Side-chain swaps in a minibinder against a DUF6630 domain-containing protein

The target is a DUF6630 domain-containing protein from Comamonadaceae.

Target sequence: MGWLERIGQLLGAKPPAQDGSTAPALAPERPSEPTLDDWHALCLAWGQALALDDTAELWSEVRQAIEQPALYLDRFADALVNRGMDEPEHVTPWLALLEGLQRRGQNVELDWKLGMDDAIWALQQLKTVQQAGVDLQVLAGSKALNHEALQEAGDCLRRQGLSLVSIDIDSDSYPLSVLETSAVAPLQALAQRVGGKLLTLHN

Starting binder sequence: QSAEERFEEELMELFEEYFEAVAELTEFFAKLMAEAGPEAGPRLAEAQEASLEAQQAEFAKELEKLIEKYDQ

Folding the sequences together gives this model.
Amino acid sequence: MGWLERIGQLLGAKPPAQDGSTAPALAPERPSEPTLDDWHALCLAWGQALALDDTAELWSEVRQAIEQPALYLDRFADALVNRGMDEPEHVTPWLALLEGLQRRGQNVELDWKLGMDDAIWALQQLKTVQQAGVDLQVLAGSKALNHEALQEAGDCLRRQGLSLVSIDIDSDSYPLSVLETSAVAPLQALAQRVGGKLLTLHN
Amino acid sequence: QSAEERFEEELMELFEEYFEAVAELTEFFAKLMAEAGPEAGPRLAEAQEASLEAQQAEFAKELEKLIEKYDQ
Repeated sequence: MGWLERIGQLLGAKPPAQDGSTAPALAPERPSEPTLDDWHALCLAWGQALALDDTAELWSEVRQAIEQPALYLDRFADALVNRGMDEPEHVTPWLALLEGLQRRGQNVELDWKLGMDDAIWALQQLKTVQQAGVDLQVLAGSKALNHEALQEAGDCLRRQGLSLVSIDIDSDSYPLSVLETSAVAPLQALAQRVGGKLLTLHN
Repeated sequence: QSAEERFEEELMELFEEYFEAVAELTEFFAKLMAEAGPEAGPRLAEAQEASLEAQQAEFAKELEKLIEKYDQ
């Protein structure tokens, strides 16, 4: 008797999809562009995951980037100039979300060329890490570099119920946040709906 | 402990991790839906379904690894 047959006997049922859908009722519609409701839901989820006290303001910043990118650019010009972004068409809601989290101490951006001391410093800047009281001393003295350093740091965080994530903007940097591991899958699903990439860093 | 007993122990651990992950996912979306109100409901339901499918895919992948470990 094979292992798959034993699994079936042990459980009495296979792990099925957990939805009430029994059949498609209509032909699939082609994907549409993200809606304001998609972006709003994503902001609410970030606010919940990070226990923000100003989620409505975060949403208003992202909404402004969508509806009034020139005003967004004027409002946050100093930060955007540092990114080489000086035209309204450079403004995206994904970038606005990233910037909003950075302003709130919930994202820190590291250059890709980094050592473990840089990773430890970045993690210590994050409010989620500060509030959880995470012990990072096990990472001290590690020789890991670049992406590998972040994977090792992510493993350390995972042992404590936390996940290291990158809000990927296709740059030579790692915009890092730390989340409770349980929040990662929901945020990844919502990010995917808006075409964003939220990447986990671990081995 | 026999190979069969080790396999069953690791299998039960894998299932416990999966069901815990599903329960946490469900709780996250329930809280979020309560705060967001009914207009956001369909978008959140779609995201919850996608999250569950990702958990199921991860479980299937880990299960395959476990089977391969003990099938050799």

All the structures and binding effects described here are predicted by computation, and none has been measured.

1. Problem: S51T and L52K change neighboring residues in the binder's second helix. S51 rests against target A185 and hydrogen-bonds to its backbone, while L52 only grazes target Q18. How does this pair of swaps compare with the starting binder? Solution: Computed binding goes up, and both swaps are carried forward. T51 stays against A185 without the hydrogen bond, and K52 has no lasting contact with the target. Elsewhere, binder A40 meets target H40 and A41, and binder F15 leaves target L11. Threonine's extra methyl group may suit the small nonpolar A185, but the gain cannot be assigned to either swap alone.

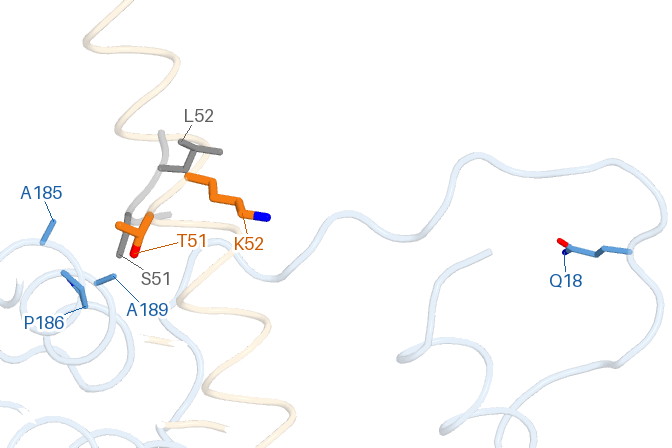
S51T and L52K are shown with target Q18, A185, P186 and A189, with old side chains in gray, new ones in orange and target residues in blue. Each close-up shows one of several predicted models, with close polar atoms joined by dashes; the text counts only contacts that most of the models share.

2. Problem: Binder L44, in the second helix, sits against target A41 and L190. What happens when L44F puts an aromatic ring there? Solution: The design is a far poorer predicted binder than the best design so far, so leucine stays. F44 keeps the old partners and adds the target's own L44. Binder R43 also reaches target A41, while binder A40 loses target H40. Added contacts need not mean a better fit, and a rigid ring may be too bulky for a space that accommodates leucine.

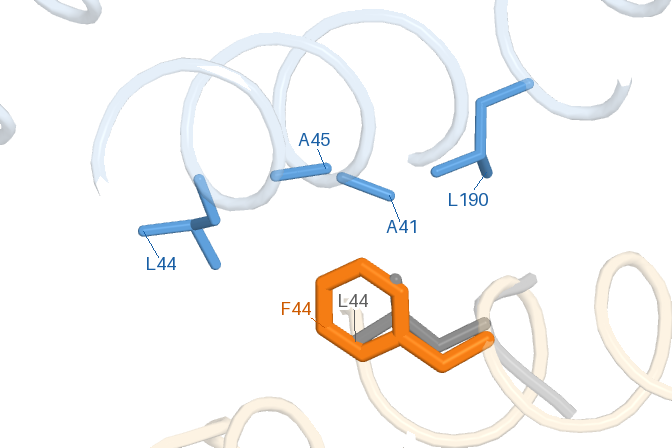
L44F is shown with target A41, L44, A45 and L190, with the old binder laid onto the new pose.

3. Problem: E39R reverses the charge of a second-helix residue that just brushes target D37. Alongside it, L44W replaces the leucine lying against target A41 and L190. What do they do together? Solution: They underperform by a wide margin in silico, and neither is kept. The binder cannot be placed reliably on the target, so its new contacts are unknown. Arginine near an aspartate looks reasonable, and crowding by tryptophan would agree with the phenylalanine result, but this design does not separate their effects.

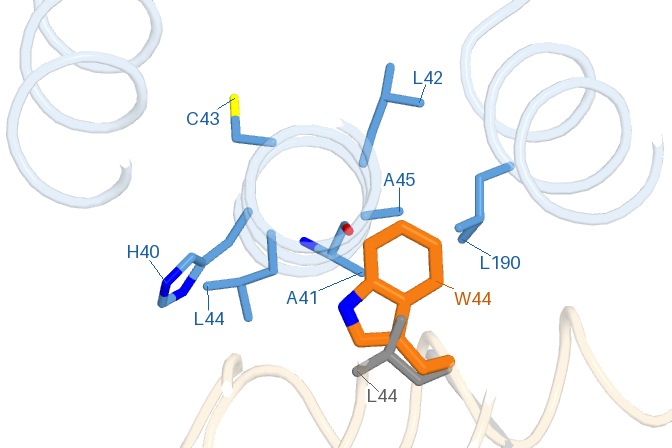
L44W is shown on the earlier design's pose, among target residues including H40, A41, L44, A45 and L190.

4. Problem: Binder F28, in the first helix, nestles among target A45, Q48, A49, A183 and P186, and its backbone hydrogen-bonds to Q48. How does F28M, which trades the ring for a flexible nonpolar chain, fare? Solution: Computed binding drops sharply, and F28 is retained. The binder adopts a different pose, in which M28 has no consistent partner. The ring probably anchors the binder by bridging target segments that lie far apart in sequence, a job the thinner methionine seems unable to do.

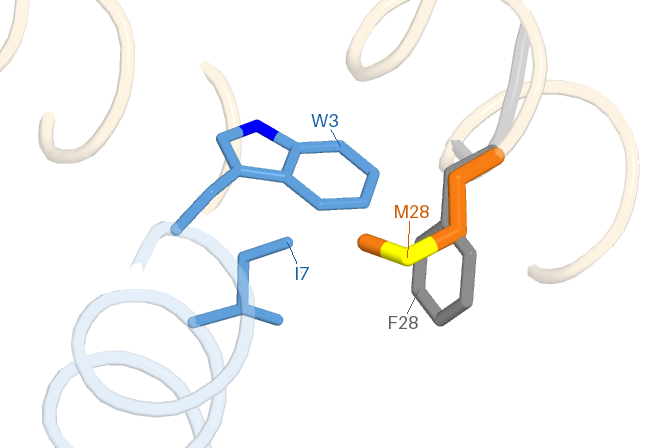
F28M is shown with target W3 and I7, with the old binder laid onto the new pose.

5. Problem: Binder A36, late in the first helix, makes only glancing contact with target L44. What follows when A36V offers that leucine more nonpolar surface? Solution: The swap is expected to hurt a great deal and is dropped. No dependable pose emerges, so contacts cannot explain the loss. Valine branches close to the backbone and favors helices less than alanine does, and either property could disturb this end of the helix.

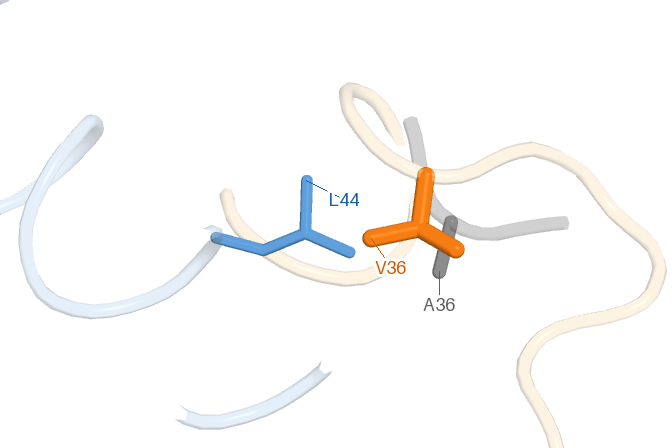
A36V is shown beside target L44, with the variant laid onto the earlier design's pose.

6. Problem: Binder A47, in the second helix, lies against target L190. Does A47L, pairing leucine with leucine, help or hurt? Solution: Predicted binding is much weaker, so alanine remains. The variant has no trustworthy placement on the target. A plausible reading is that alanine already fills the gap beside L190, and a longer side chain holds the helices apart.

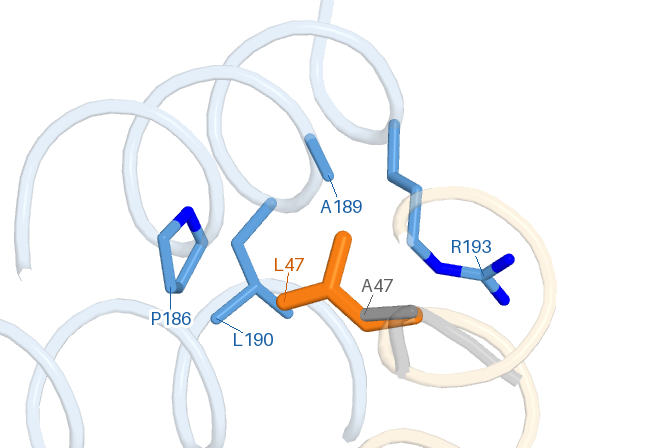
A47L is shown on the earlier design's pose with target P186, A189, L190 and R193.

7. Problem: Binder F29, in the first helix, leans on target P186. What is the effect of F29D, which puts a short acidic side chain in its place? Solution: The design falls far below the best design so far in silico and is set aside. Its bound arrangement is uncertain. Aromatic rings often sit well against proline, and aspartate probably both removes that nonpolar contact and introduces a charge that is costly to bury.

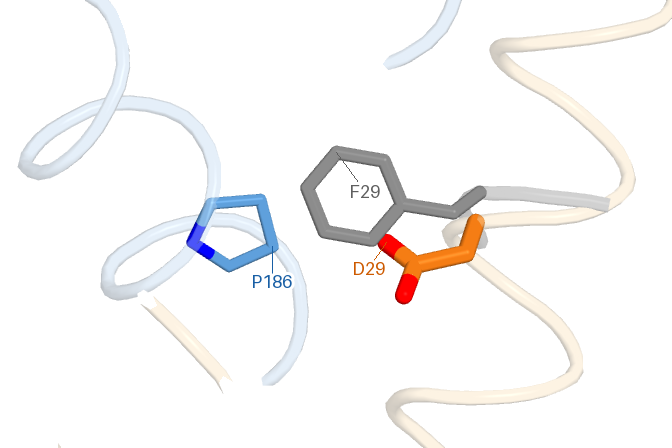
F29D is shown with target P186, with the variant laid onto the earlier design's pose.

8. Problem: F29Y adds a hydroxyl to the same ring beside target P186. With it comes K31E, a charge reversal at a first-helix position that lightly touches target Q48. How does this combination do? Solution: Computed binding goes down steeply, and both swaps are discarded. There is no reliable pose to inspect. The hydroxyl may lack room or a hydrogen-bond partner, which would fit the F29D result if this site disfavors polar groups, but K31E could equally be responsible.

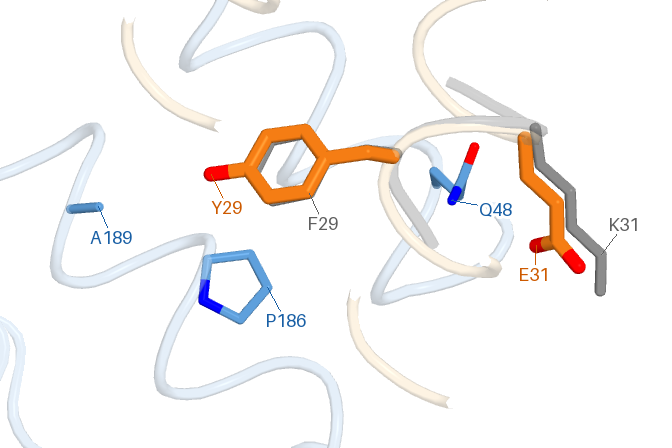
F29Y and K31E are shown on the earlier design's pose with target Q48, P186 and A189.

9. Problem: Binder R43, in the second helix, touches target D37 and D38 and forms a salt bridge with D38. It also lies near the positive charge of target R193. What does the uncharged side chain of R43I do here? Solution: It gives a better predicted binder and is carried forward. I43 lies against D37, D38 and R193. The pose shifts, with binder L25 easing away from target P186 and binder A40 leaving target H40 and A41. Relief from repulsion by R193 may outweigh the lost salt bridge, so it pays to consider all the neighbors of a charged residue.

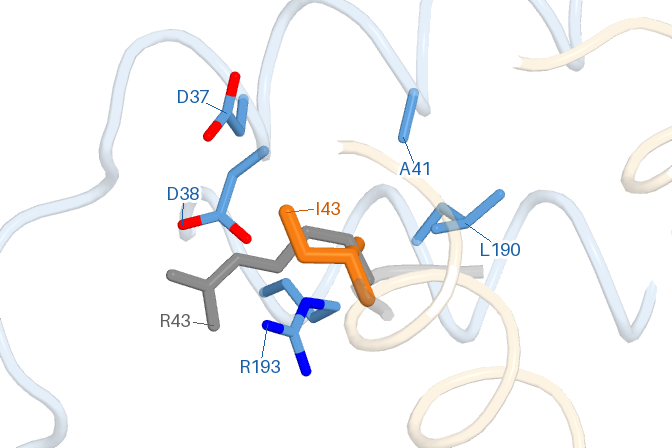
R43I is shown with target D37, D38, A41, L190 and R193, with the old binder laid onto the new pose.

10. Problem: Binder E64, far along the second helix, has no persistent contact with the target. What comes of making it nonpolar with E64L? Solution: Computed binding is essentially unchanged, and E64 stays. L64 finds no regular partner either, although the pose shifts and binder F15 meets target L10. The position probably lies too far from the interface for this swap to matter.

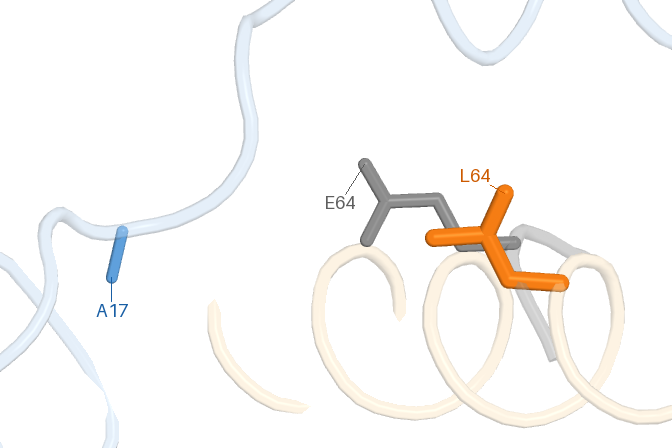
E64L is shown with target A17.

11. Problem: Binder Q56, also in the second helix, does not consistently reach the target. How does Q56Y, which introduces a large aromatic side chain, compare? Solution: It outperforms the best design so far in silico and takes its place. Y56 rests against P16, in a loop of the target. The tyrosine ring likely offers the proline a flat surface that glutamine lacks, extending the interface.

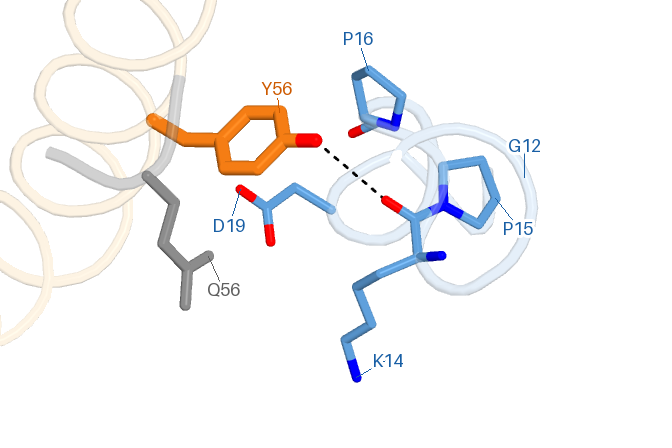
Q56Y is shown with target G12, K14, P15, P16 and D19.

12. Problem: Binder A60 sits one helical turn beyond Y56 and has no stable target contact. What does the longer reach of A60M bring? Solution: The result is a poorer predicted binder, so alanine is kept. M60 also makes no sustained contact with the target, and the contacts do not explain the decline.

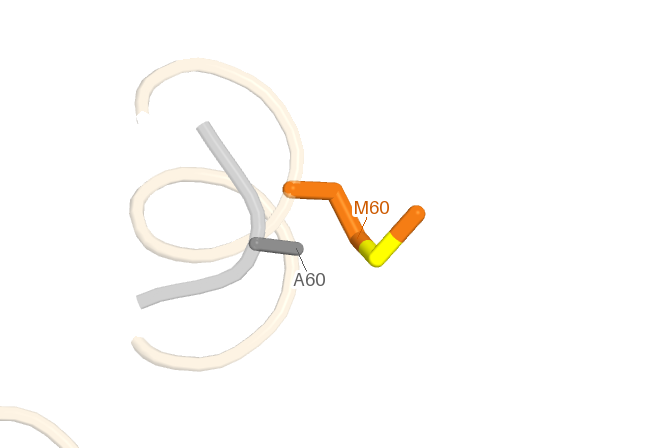
A60M is shown with no target residue close enough to be drawn.

13. Problem: Binder A50, in the second helix, skims target A189. What happens when A50I places a larger, branched side chain there? Solution: The design underperforms heavily in silico and is not pursued. I50 does press against A189, but binder L32, in the first helix, loses its packing against target Q48. The added bulk may act as a wedge, making a local contact at the expense of the fit elsewhere.

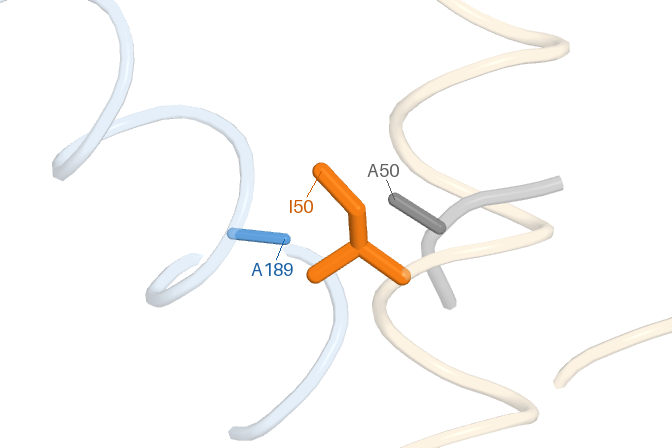
A50I is shown with target A189.

14. Problem: Binder A40, early in the second helix, has had no firm target contact since R43I shifted the pose. How does enlarging it with A40L turn out? Solution: The swap is expected to help, and it joins the best design so far. L40 reaches target D37, H40 and A41, recovering the partners alanine had before the shift and adding D37. Leucine probably spans an open gap here, whereas the alanines at binder positions 36, 47 and 50 are already at or near the target surface.

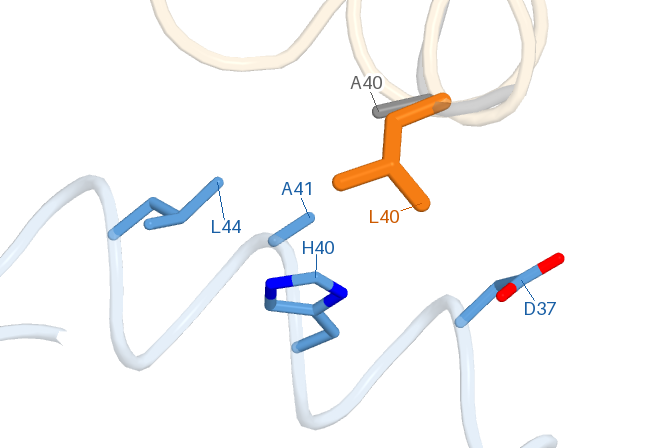
A40L is shown with target D37, H40, A41 and L44.

15. Problem: Binder L25, in the first helix, now only brushes target P186. What is the effect of L25S, which makes it small and polar? Solution: Predicted binding stays about level, and L25 is retained. S25 sits against P186 despite its smaller size. Leucine's bulk seems to add little in this pose, perhaps because binder F28 and F29 already cover the proline.

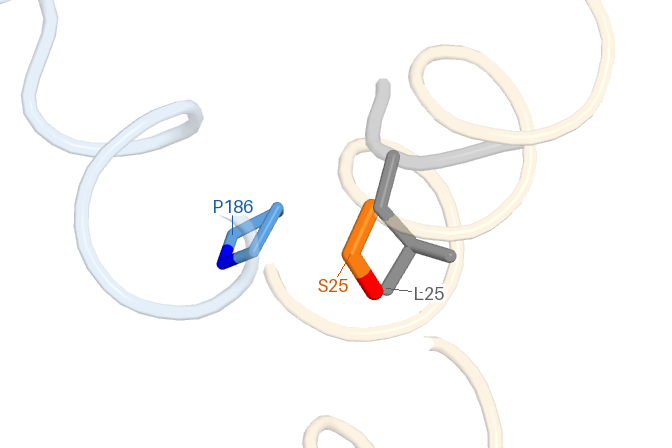
L25S is shown with target P186.

The best design overall is design 14, which carries A40L, R43I, S51T, L52K and Q56Y. It is a far better predicted binder than the start, and its interface is modelled with confidence.

Final binder sequence: QSAEERFEEELMELFEEYFEAVAELTEFFAKLMAEAGPELGPILAEAQEATKEAQYAEFAKELEKLIEKYDQ

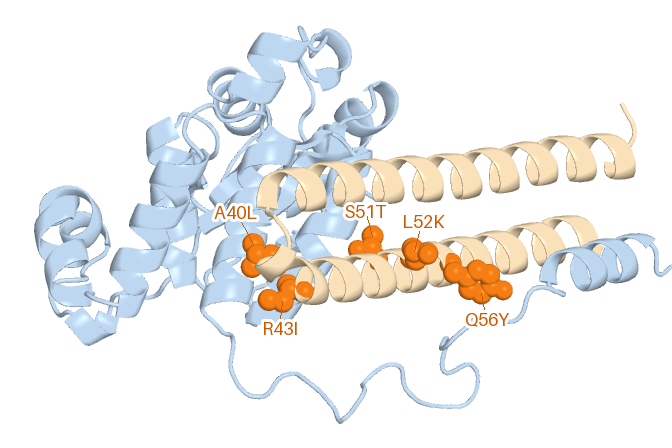
The whole final complex is shown with the target in pale blue, the binder in pale orange and the side chains that differ from the start as orange spheres.

The predictions favor a closely fitted, largely nonpolar face laid across the target's helical stretches from D37 to A49 and from S182 to R193. On the binder's first helix, that means phenylalanine at 28 to bridge those stretches and phenylalanine at 29 against target P186. Binder L32 adds contact with target L44, A45 and Q48, though no swap tests it. On the second helix, the predictions favor leucine at 44 and a small alanine at 47, both against target L190.

Around this core, computed binding benefits from leucine at binder position 40 reaching target H40 and A41, uncharged isoleucine at 43 between target D38 and R193, and tyrosine at 56 against target P16. Binder T51 lies on target A185 and P186, but its predicted benefit is seen only together with K52. Binder E46 keeps an untested salt bridge to target R193.

The predictions argue against extra bulk at binder positions 36, 44, 47 and 50, methionine at 28 or 60, and aspartate at 29, while the swaps tried at 25 and 64 make little difference. A much larger side chain appears most useful where there is both room to hold it and a target surface within its reach.